# Refining a nanobody against a MerR family regulator

The target is a MerR family transcriptional regulator from Gammaproteobacteria.

Target sequence: MKIKQHERVTGILLDEESELSLSELCRACGVPAERIIALVEEGVIEPRHRQPQWRFSGICVRRVRRAYTLERDLGINLAGAALAIELLEEIERLQAHLARVEQRRKR

Starting nanobody, numbered sequentially along the chain: EVQLVESGGGLVQPGRSLTLSCAASGSTLRGRIAGWYRQAPGKQRELVAAILYALTNYADSVKGRFTISRDNAKNSIYLQMNSLRPEDTALYYCARNKDLDSDDAYWGQGTQVTVSS

Backbone model:
Amino acid sequence: MKIKQHERVTGILLDEESELSLSELCRACGVPAERIIALVEEGVIEPRHRQPQWRFSGICVRRVRRAYTLERDLGINLAGAALAIELLEEIERLQAHLARVEQRRKR
Amino acid sequence: EVQLVESGGGLVQPGRSLTLSCAASGSTLRGRIAGWYRQAPGKQRELVAAILYALTNYADSVKGRFTISRDNAKNSIYLQMNSLRPEDTALYYCARNKDLDSDDAYWGQGTQVTVSS
Repeated sequence: MKIKQHERVTGILLDEESELSLSELCRACGVPAERIIALVEEGVIEPRHRQPQWRFSGICVRRVRRAYTLERDLGINLAGAALAIELLEEIERLQAHLARVEQRRKR
Repeated sequence: EVQLVESGGGLVQPGRSLTLSCAASGSTLRGRIAGWYRQAPGKQRELVAAILYALTNYADSVKGRFTISRDNAKNSIYLQMNSLRPEDTALYYCARNKDLDSDDAYWGQGTQVTVSS
């Protein structure tokens, strides 16, 4: 229930249109700016624009959290986490595509 | 709902072995971080072992003695505990993260392991 009430405020509505400043991303993820900078350097997340004022898609929140979980629980380094996150997202994309193909062939 | 049920705990002598099992229902363990945690009286709960696909991680205190494994067909994880020591005495919990992007987890009720002469 509460998540639905916050969707418009947070820009959760799925999009690259959601933008977070560095400080907003830090607050959303509960991490210091040094952590976000390290994640950018390792390619886990990428600022949306080339301007020196970093802006991040709201999608980056998920990546930051996944990197933390992978490091904490599996002890892998950030380079490994970056690769794992890319592969996991590709798996999710393929699974969604397969589900759409299966739905169209139903009956 | 996701449910985790541990089994295999007991009283064993030092130097012996024990196998813990955790069966999951309601959702797959595959593609999620699953693992074993333990809590001794008066201490904080600590990670013992975790698994995601082929990746495993162990607490330093159990490396070389404990082995985590997963059987996807049975939707279960196991902890093979060899060369048990009195300091391994604890309540052992199975856990699975809710999602790879979440700090939240599903937890079992725990199974007691006591290593004593």

All structures and binding effects here are computed, and only experiments could confirm them.

## Step 1: Leu52Met and Leu55Ile

In the nanobody's CDR2, Leu52 rests against target Leu74, and Leu55 against target Ile76. With both substitutions the modelled interface improves, and this becomes the running best.

The pose shifts: Met52 and Ile55 both meet target Leu74, while binder Ile33 leaves target Thr69. The reshaped hydrophobic pair may fit around Leu74 better, though neither substitution can be credited alone.

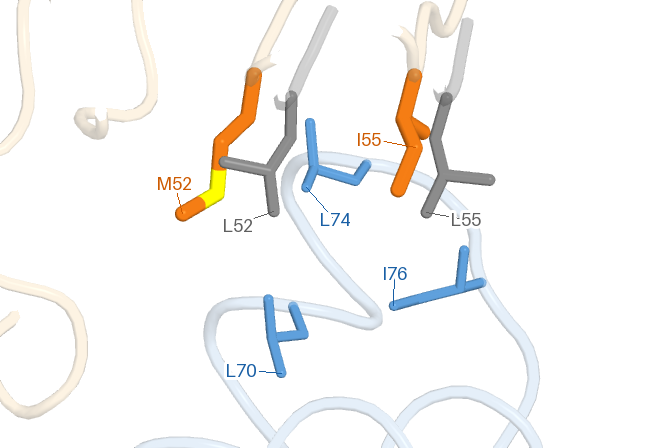
Leu52Met and Leu55Ile near target Leu70, Leu74 and Ile76, with old side chains gray, new ones orange and target residues blue. The close-ups each come from a single predicted structure, whose polar contacts are dashed; the text counts only contacts that most of the models share.

## Step 2: Asp104Asn

Asp104, in CDR3, has no stable contact with the target. Predicted binding is essentially unchanged with asparagine, so the running best stays. Although the pose moves, Asn104 finds no partner either, suggesting that removing this charge achieves little by itself.

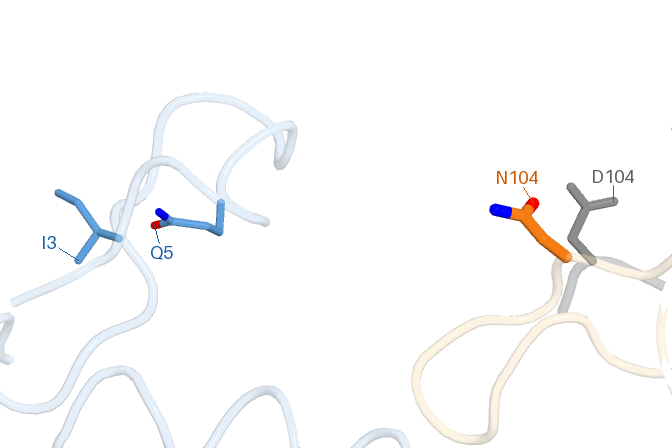
Asp104Asn with target Ile3 and Gln5.

## Step 3: Asn97Ser

CDR3's Asn97 only grazes target Thr69. The serine variant ranks about the same and is not kept. Ser97 lies against target Met1, apparently trading one minor contact for another.

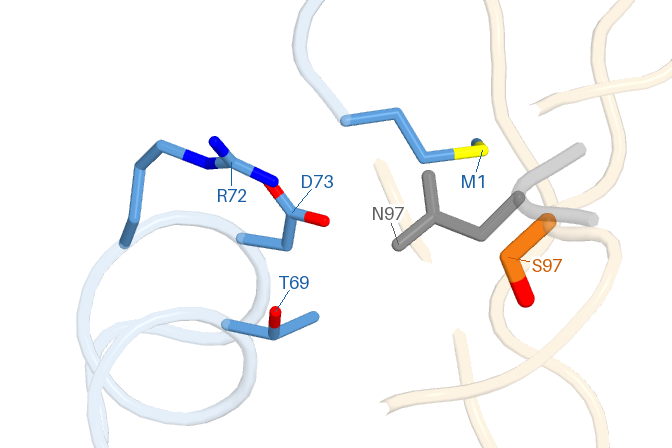
Asn97Ser with target Met1, Thr69, Arg72 and Asp73.

## Step 4: Asp103Tyr

Asp103, in CDR3, forms a salt bridge with target Arg72. Tyrosine here is predicted to strengthen binding and is carried forward.

In a shifted pose, Tyr103 packs against target Cys29, Arg65 and Tyr68, and hydrogen-bonds to the Cys29 backbone. A broad ring that covers surface, together with that polar bond, probably outweighs the lost ion pair.

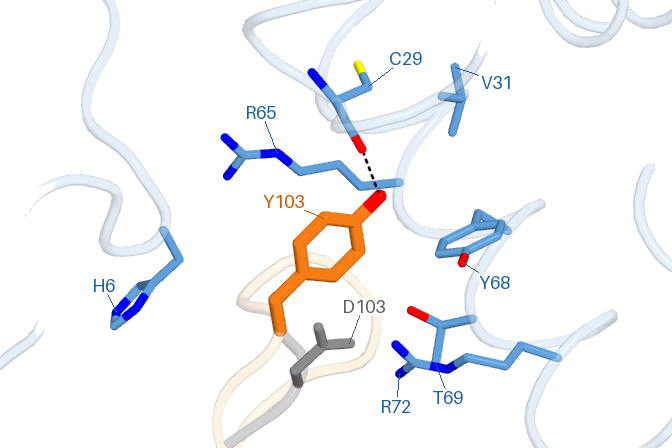
Asp103Tyr among target Cys29, Arg65, Tyr68 and Arg72.

## Step 5: Tyr103Ser and Asp104Gln

Binder Tyr103 engages target Cys29, Arg65 and Tyr68, while its neighbor Asp104 has no regular partner. The modelled interface deteriorates sharply with this pair, and the running best is retained.

Ser103 holds no lasting contact, Gln104 just brushes target Lys4, and the pose shifts, with binder Leu100 losing target Leu70. Removal of the ring is the likeliest cause, although two residues change together.

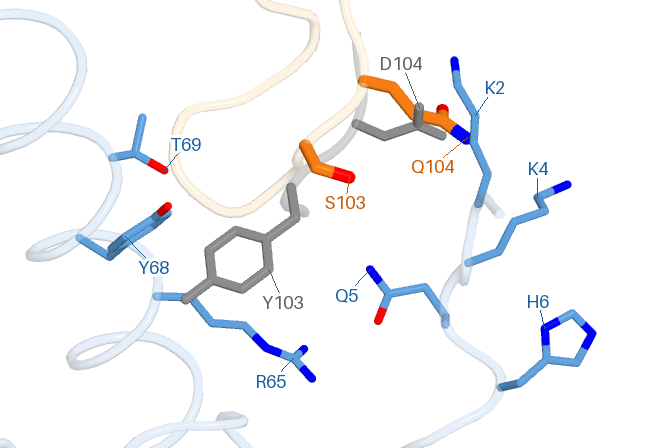
Tyr103Ser and Asp104Gln with target Lys4, Arg65 and Tyr68.

## Step 6: Ser102Leu and Tyr103Val

In CDR3, Ser102 makes no persistent contact, whereas Tyr103 occupies the site beside target Cys29. This variant ranks far worse and is discarded.

No reliable pose emerges, so its contacts cannot be read. Valine lacks tyrosine's reach and hydroxyl, which may matter, but the added leucine could also contribute.

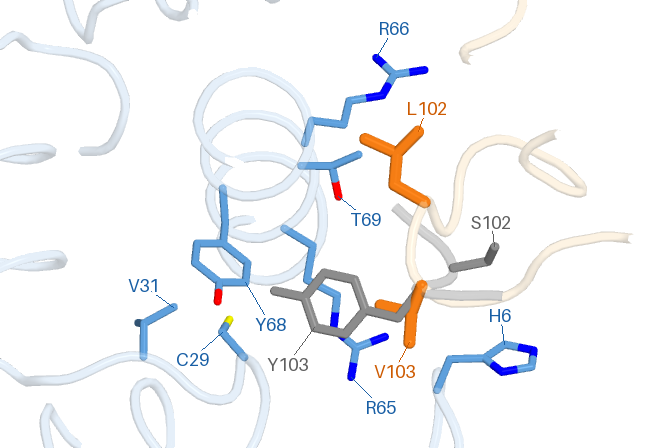
Ser102Leu and Tyr103Val laid onto the earlier pose, near target Cys29, Arg65, Arg66 and Tyr68.

## Step 7: Ile33Met

Ile33, in CDR1, sits against target Asp73 and Leu74. Methionine leaves predicted binding about where it was, and isoleucine stays. Met33 keeps both contacts and adds target Thr69. Its extra reach may be offset by the cost of ordering a more flexible side chain.

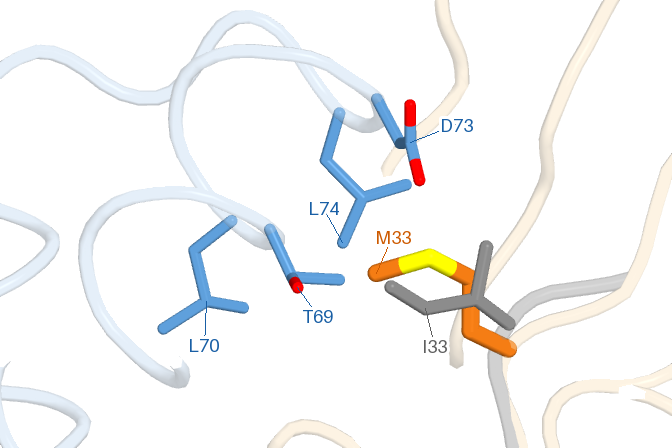
Ile33Met beside target Thr69, Leu70, Asp73 and Leu74.

## Step 8: Leu100Val

CDR3's Leu100 lies against target Arg66 and Leu70, and its backbone hydrogen-bonds to target Thr69. Valine is predicted to destabilize the complex and is not adopted.

Val100 retains only Arg66. The shifted pose brings binder Ile33 and Tyr103 onto target Thr69, and binder Met52 onto target Leu88, without making up the difference. The shorter, beta-branched side chain seems unable to fill leucine's place.

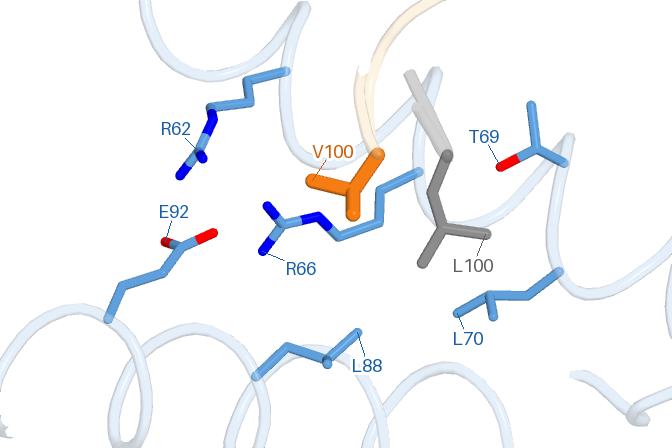
Leu100Val with target Arg66, Thr69, Leu70 and Leu88.

## Step 9: Asn57Val

Asn57, in CDR2, hydrogen-bonds to the backbone of target Asp73 and touches both Asp73 and Leu74. Predicted binding is greatly reduced with valine, so asparagine remains.

The variant cannot be placed on the target with confidence. Valine's side chain cannot hydrogen-bond, and losing that link plausibly leaves CDR2 poorly positioned.

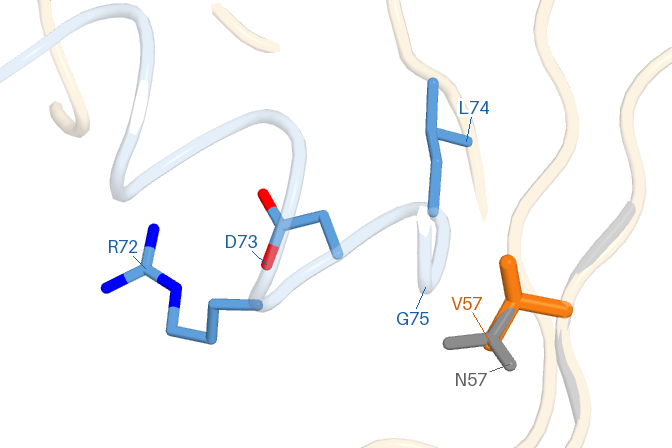
Asn57Val laid onto the earlier pose, beside target Asp73, Leu74 and Gly75.

## Step 10: Leu100Ser and Asp101Gly

Binder Leu100 contacts target Arg66, Thr69 and Leu70, and binder Asp101 forms a salt bridge with target Arg62. The double substitution ranks worse and is dropped.

Ser100 hydrogen-bonds to target Arg66, while Gly101 only skims target Arg62, Arg65 and Arg66. Binder Ile33 and Met52 gain packing, but probably too little to replace the leucine contacts and the salt bridge. The share of each substitution is unclear.

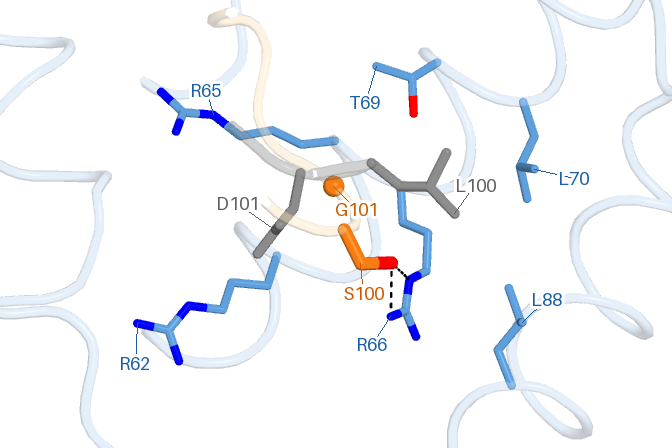
Leu100Ser and Asp101Gly with target Arg62, Arg65, Arg66 and Leu70.

## Step 11: Asp104Tyr

Binder Asp104 still has no steady partner on the target. A tyrosine here is predicted to weaken binding, leaving the running best as it is. Tyr104 packs against target Lys2, and binder Asp101 gains contact with target Arg66, so the contacts do not explain the decline.

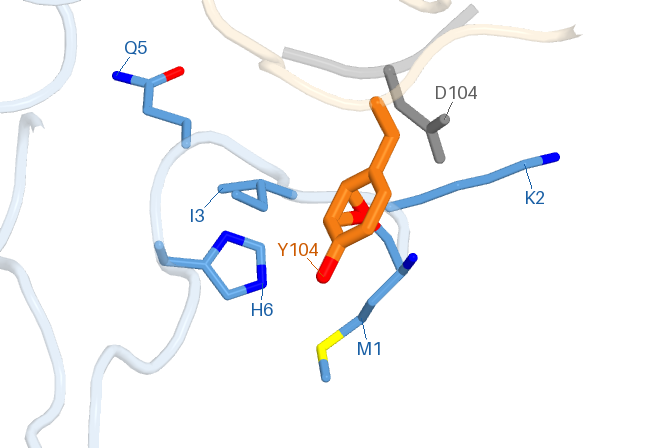
Asp104Tyr near target Met1, Lys2 and Ile3.

## Step 12: Ser102Asp and Tyr103Gly

Binder Ser102 has no consistent contact, while Tyr103 packs against target Cys29, Arg65 and Tyr68. The modelled interface deteriorates, and neither substitution is kept.

Neither Asp102 nor Gly103 engages the target steadily, which again points to the missing ring. The contacts do not show why this costs less than the earlier pairs that replace Tyr103.

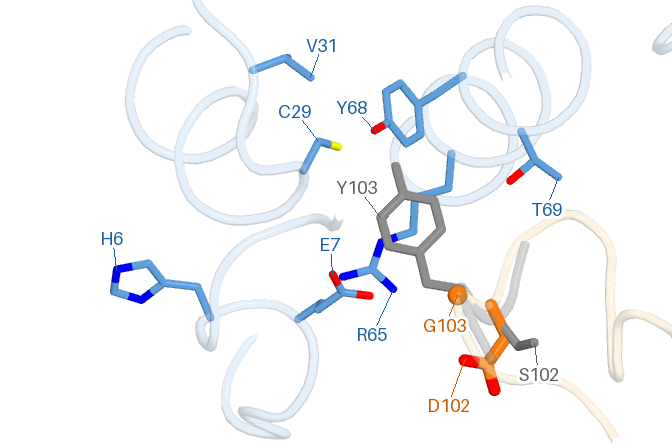
Ser102Asp and Tyr103Gly with target Cys29, Arg65 and Tyr68.

## Step 13: Asn57Tyr

Binder Asn57 sits on target Asp73 and Leu74, bonded to the Asp73 backbone. Tyrosine is predicted to destabilize the complex severely and is set aside.

As with valine, there is no dependable pose. Tyrosine can hydrogen-bond, but its hydroxyl lies much farther out, so the site appears to need a compact polar group.

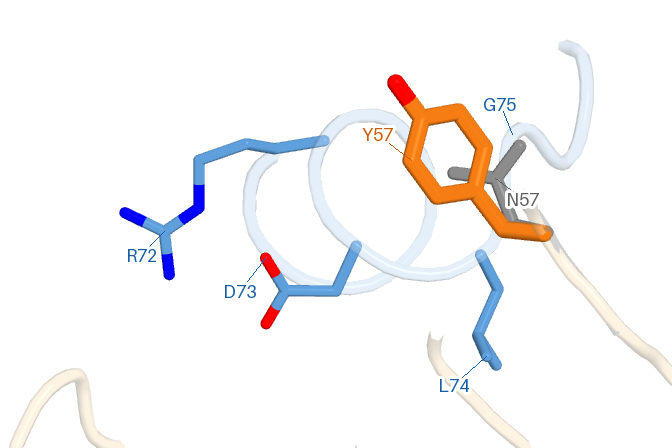
Asn57Tyr laid onto the earlier pose, beside target Asp73, Leu74 and Gly75.

## Step 14: Asp104Gln

Binder Asp104, which lacks a stable contact, now becomes glutamine with Tyr103 left intact. Predicted binding is improved, giving a new running best.

Gln104 makes only glancing contact with target Lys4, hardly a full explanation. Charge removal alone does not fit either, since asparagine changes little and tyrosine ranks worse. The result does suggest that Tyr103Ser drives the loss in step 5, masking a useful substitution.

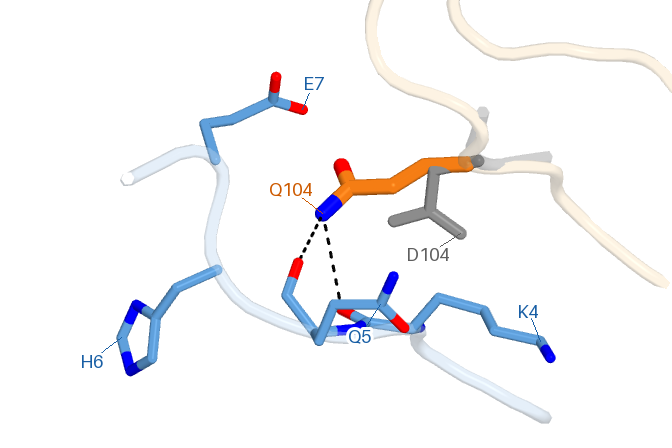
Asp104Gln near target Lys4, Gln5, His6 and Glu7.

## Step 15: Asp101Gln

Binder Asp101 packs and forms a salt bridge with target Arg62, and its backbone hydrogen-bonds to target Arg65. Glutamine ranks about level, so aspartate stays.

Gln101 preserves the packing and the backbone bond. A new hydrogen bond to target Arg66 may compensate for the missing salt bridge.

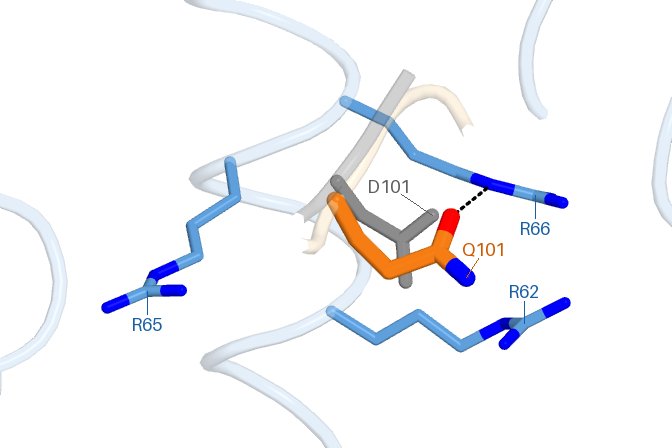
Asp101Gln with target Arg62, Arg65 and Arg66.

## Step 16: Ile33Ala

Binder Ile33 leans on target Asp73 and Leu74. Alanine is predicted to weaken binding greatly and is not retained.

The variant has no trustworthy pose. Since methionine is tolerated, the likely requirement is hydrophobic bulk, which a lone methyl group cannot supply.

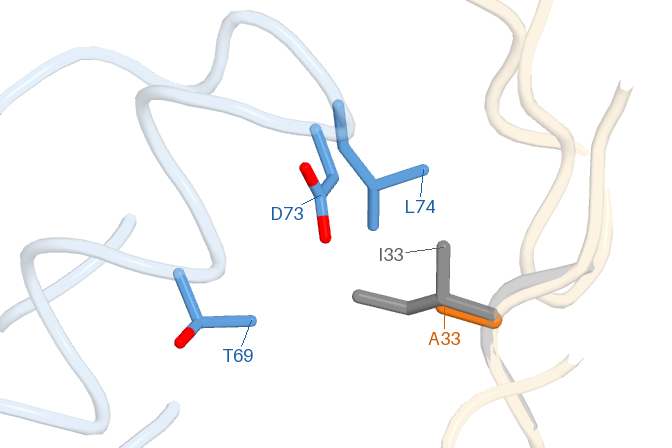
Ile33Ala laid onto the earlier pose, near target Thr69, Asp73 and Leu74.

## Step 17: Arg32Tyr and Ala105Thr

Neither Arg32 in CDR1 nor Ala105 in CDR3 touches the target consistently. Together, the substitutions are predicted to stabilize the complex, and both join the running best.

Tyr32 and Thr105 also lack steady contacts, so direct interactions do not account for the gain. An effect on loop shape is possible, from either or both.

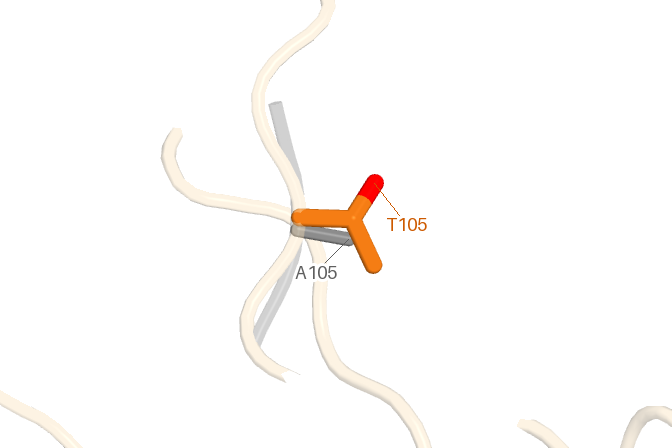
Ala105Thr, with no target residue close enough to be drawn.

## Step 18: Ile33Thr and Ser102Asn

Binder Ile33 contacts target Asp73 and Leu74, and binder Ser102 now lightly touches target Arg65. Predicted binding is much reduced, and the running best stands.

Thr33 keeps only Leu74, and Asn102 has no lasting partner. Binder Leu100 also loses target Arg66, and binder Asp101 its backbone bond to target Arg65. A shortage of hydrophobic bulk at position 33 would fit the alanine result, though Ser102Asn may play a part.

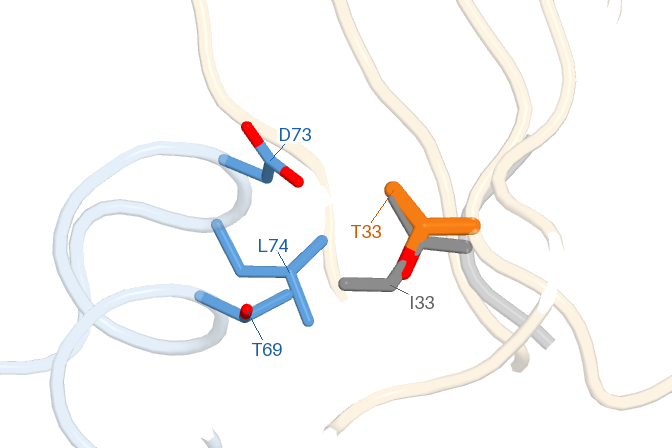
Ile33Thr beside target Thr69, Asp73 and Leu74.

## Step 19: Leu100Asp and Asp101Val

Binder Leu100 contacts target Arg66, Thr69 and Leu70, while binder Asp101 now forms salt bridges with both target Arg62 and Arg66. This pair ranks far worse and is not kept.

Asp100 pairs with Arg66 but loses Leu70 and the backbone bond to Thr69. Val101 still meets target Arg62 and Arg65, without any salt bridge. Reversing the order of hydrophobic and acidic residues probably mismatches this surface, though the two effects are not separated.

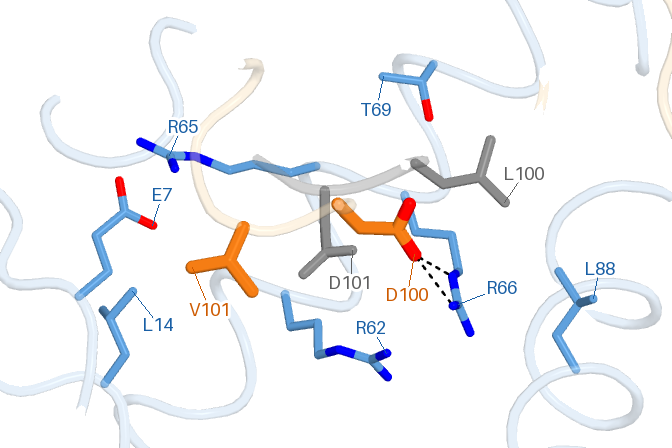
Leu100Asp and Asp101Val with target Arg62, Arg65, Arg66 and Thr69.

## The final design and what the predictions favor

The overall best is the design from step 17, carrying Arg32Tyr, Leu52Met, Leu55Ile, Asp103Tyr, Asp104Gln and Ala105Thr. It ranks far better than the starting nanobody, and its interface is predicted with confidence.

Final sequence: EVQLVESGGGLVQPGRSLTLSCAASGSTLRGYIAGWYRQAPGKQRELVAAIMYAITNYADSVKGRFTISRDNAKNSIYLQMNSLRPEDTALYYCARNKDLDSYQTYWGQGTQVTVSS

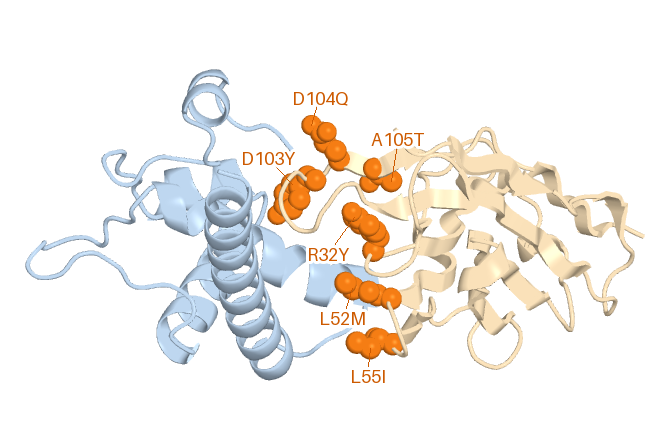
The final complex, with the target pale blue, the binder pale orange and side chains that differ from the start as orange spheres.

The predictions favor a binder that holds two patches. Around target Asp73 and Leu74, they prefer a sizeable hydrophobic residue at binder position 33 (isoleucine or methionine), the Met52 and Ile55 pair, and Asn57 bonding to the target backbone.

Along the target's helical stretch from Arg62 to Leu70, they favor binder Leu100 for packing and a polar partner for the arginines at position 101, where aspartate and glutamine perform alike. Binder Tyr103 adds an aromatic ring against target Arg65 and Tyr68, with a hydrogen bond to the target Cys29 backbone. Binder Gln104 and the Tyr32 and Thr105 pair also help, for unclear reasons.

On the binder, the predictions argue against shrinking positions 33, 100 or 103, replacing Asn57 with a nonpolar or bulky residue, putting tyrosine at 104, and reversing the hydrophobic and acidic pattern at 100 and 101.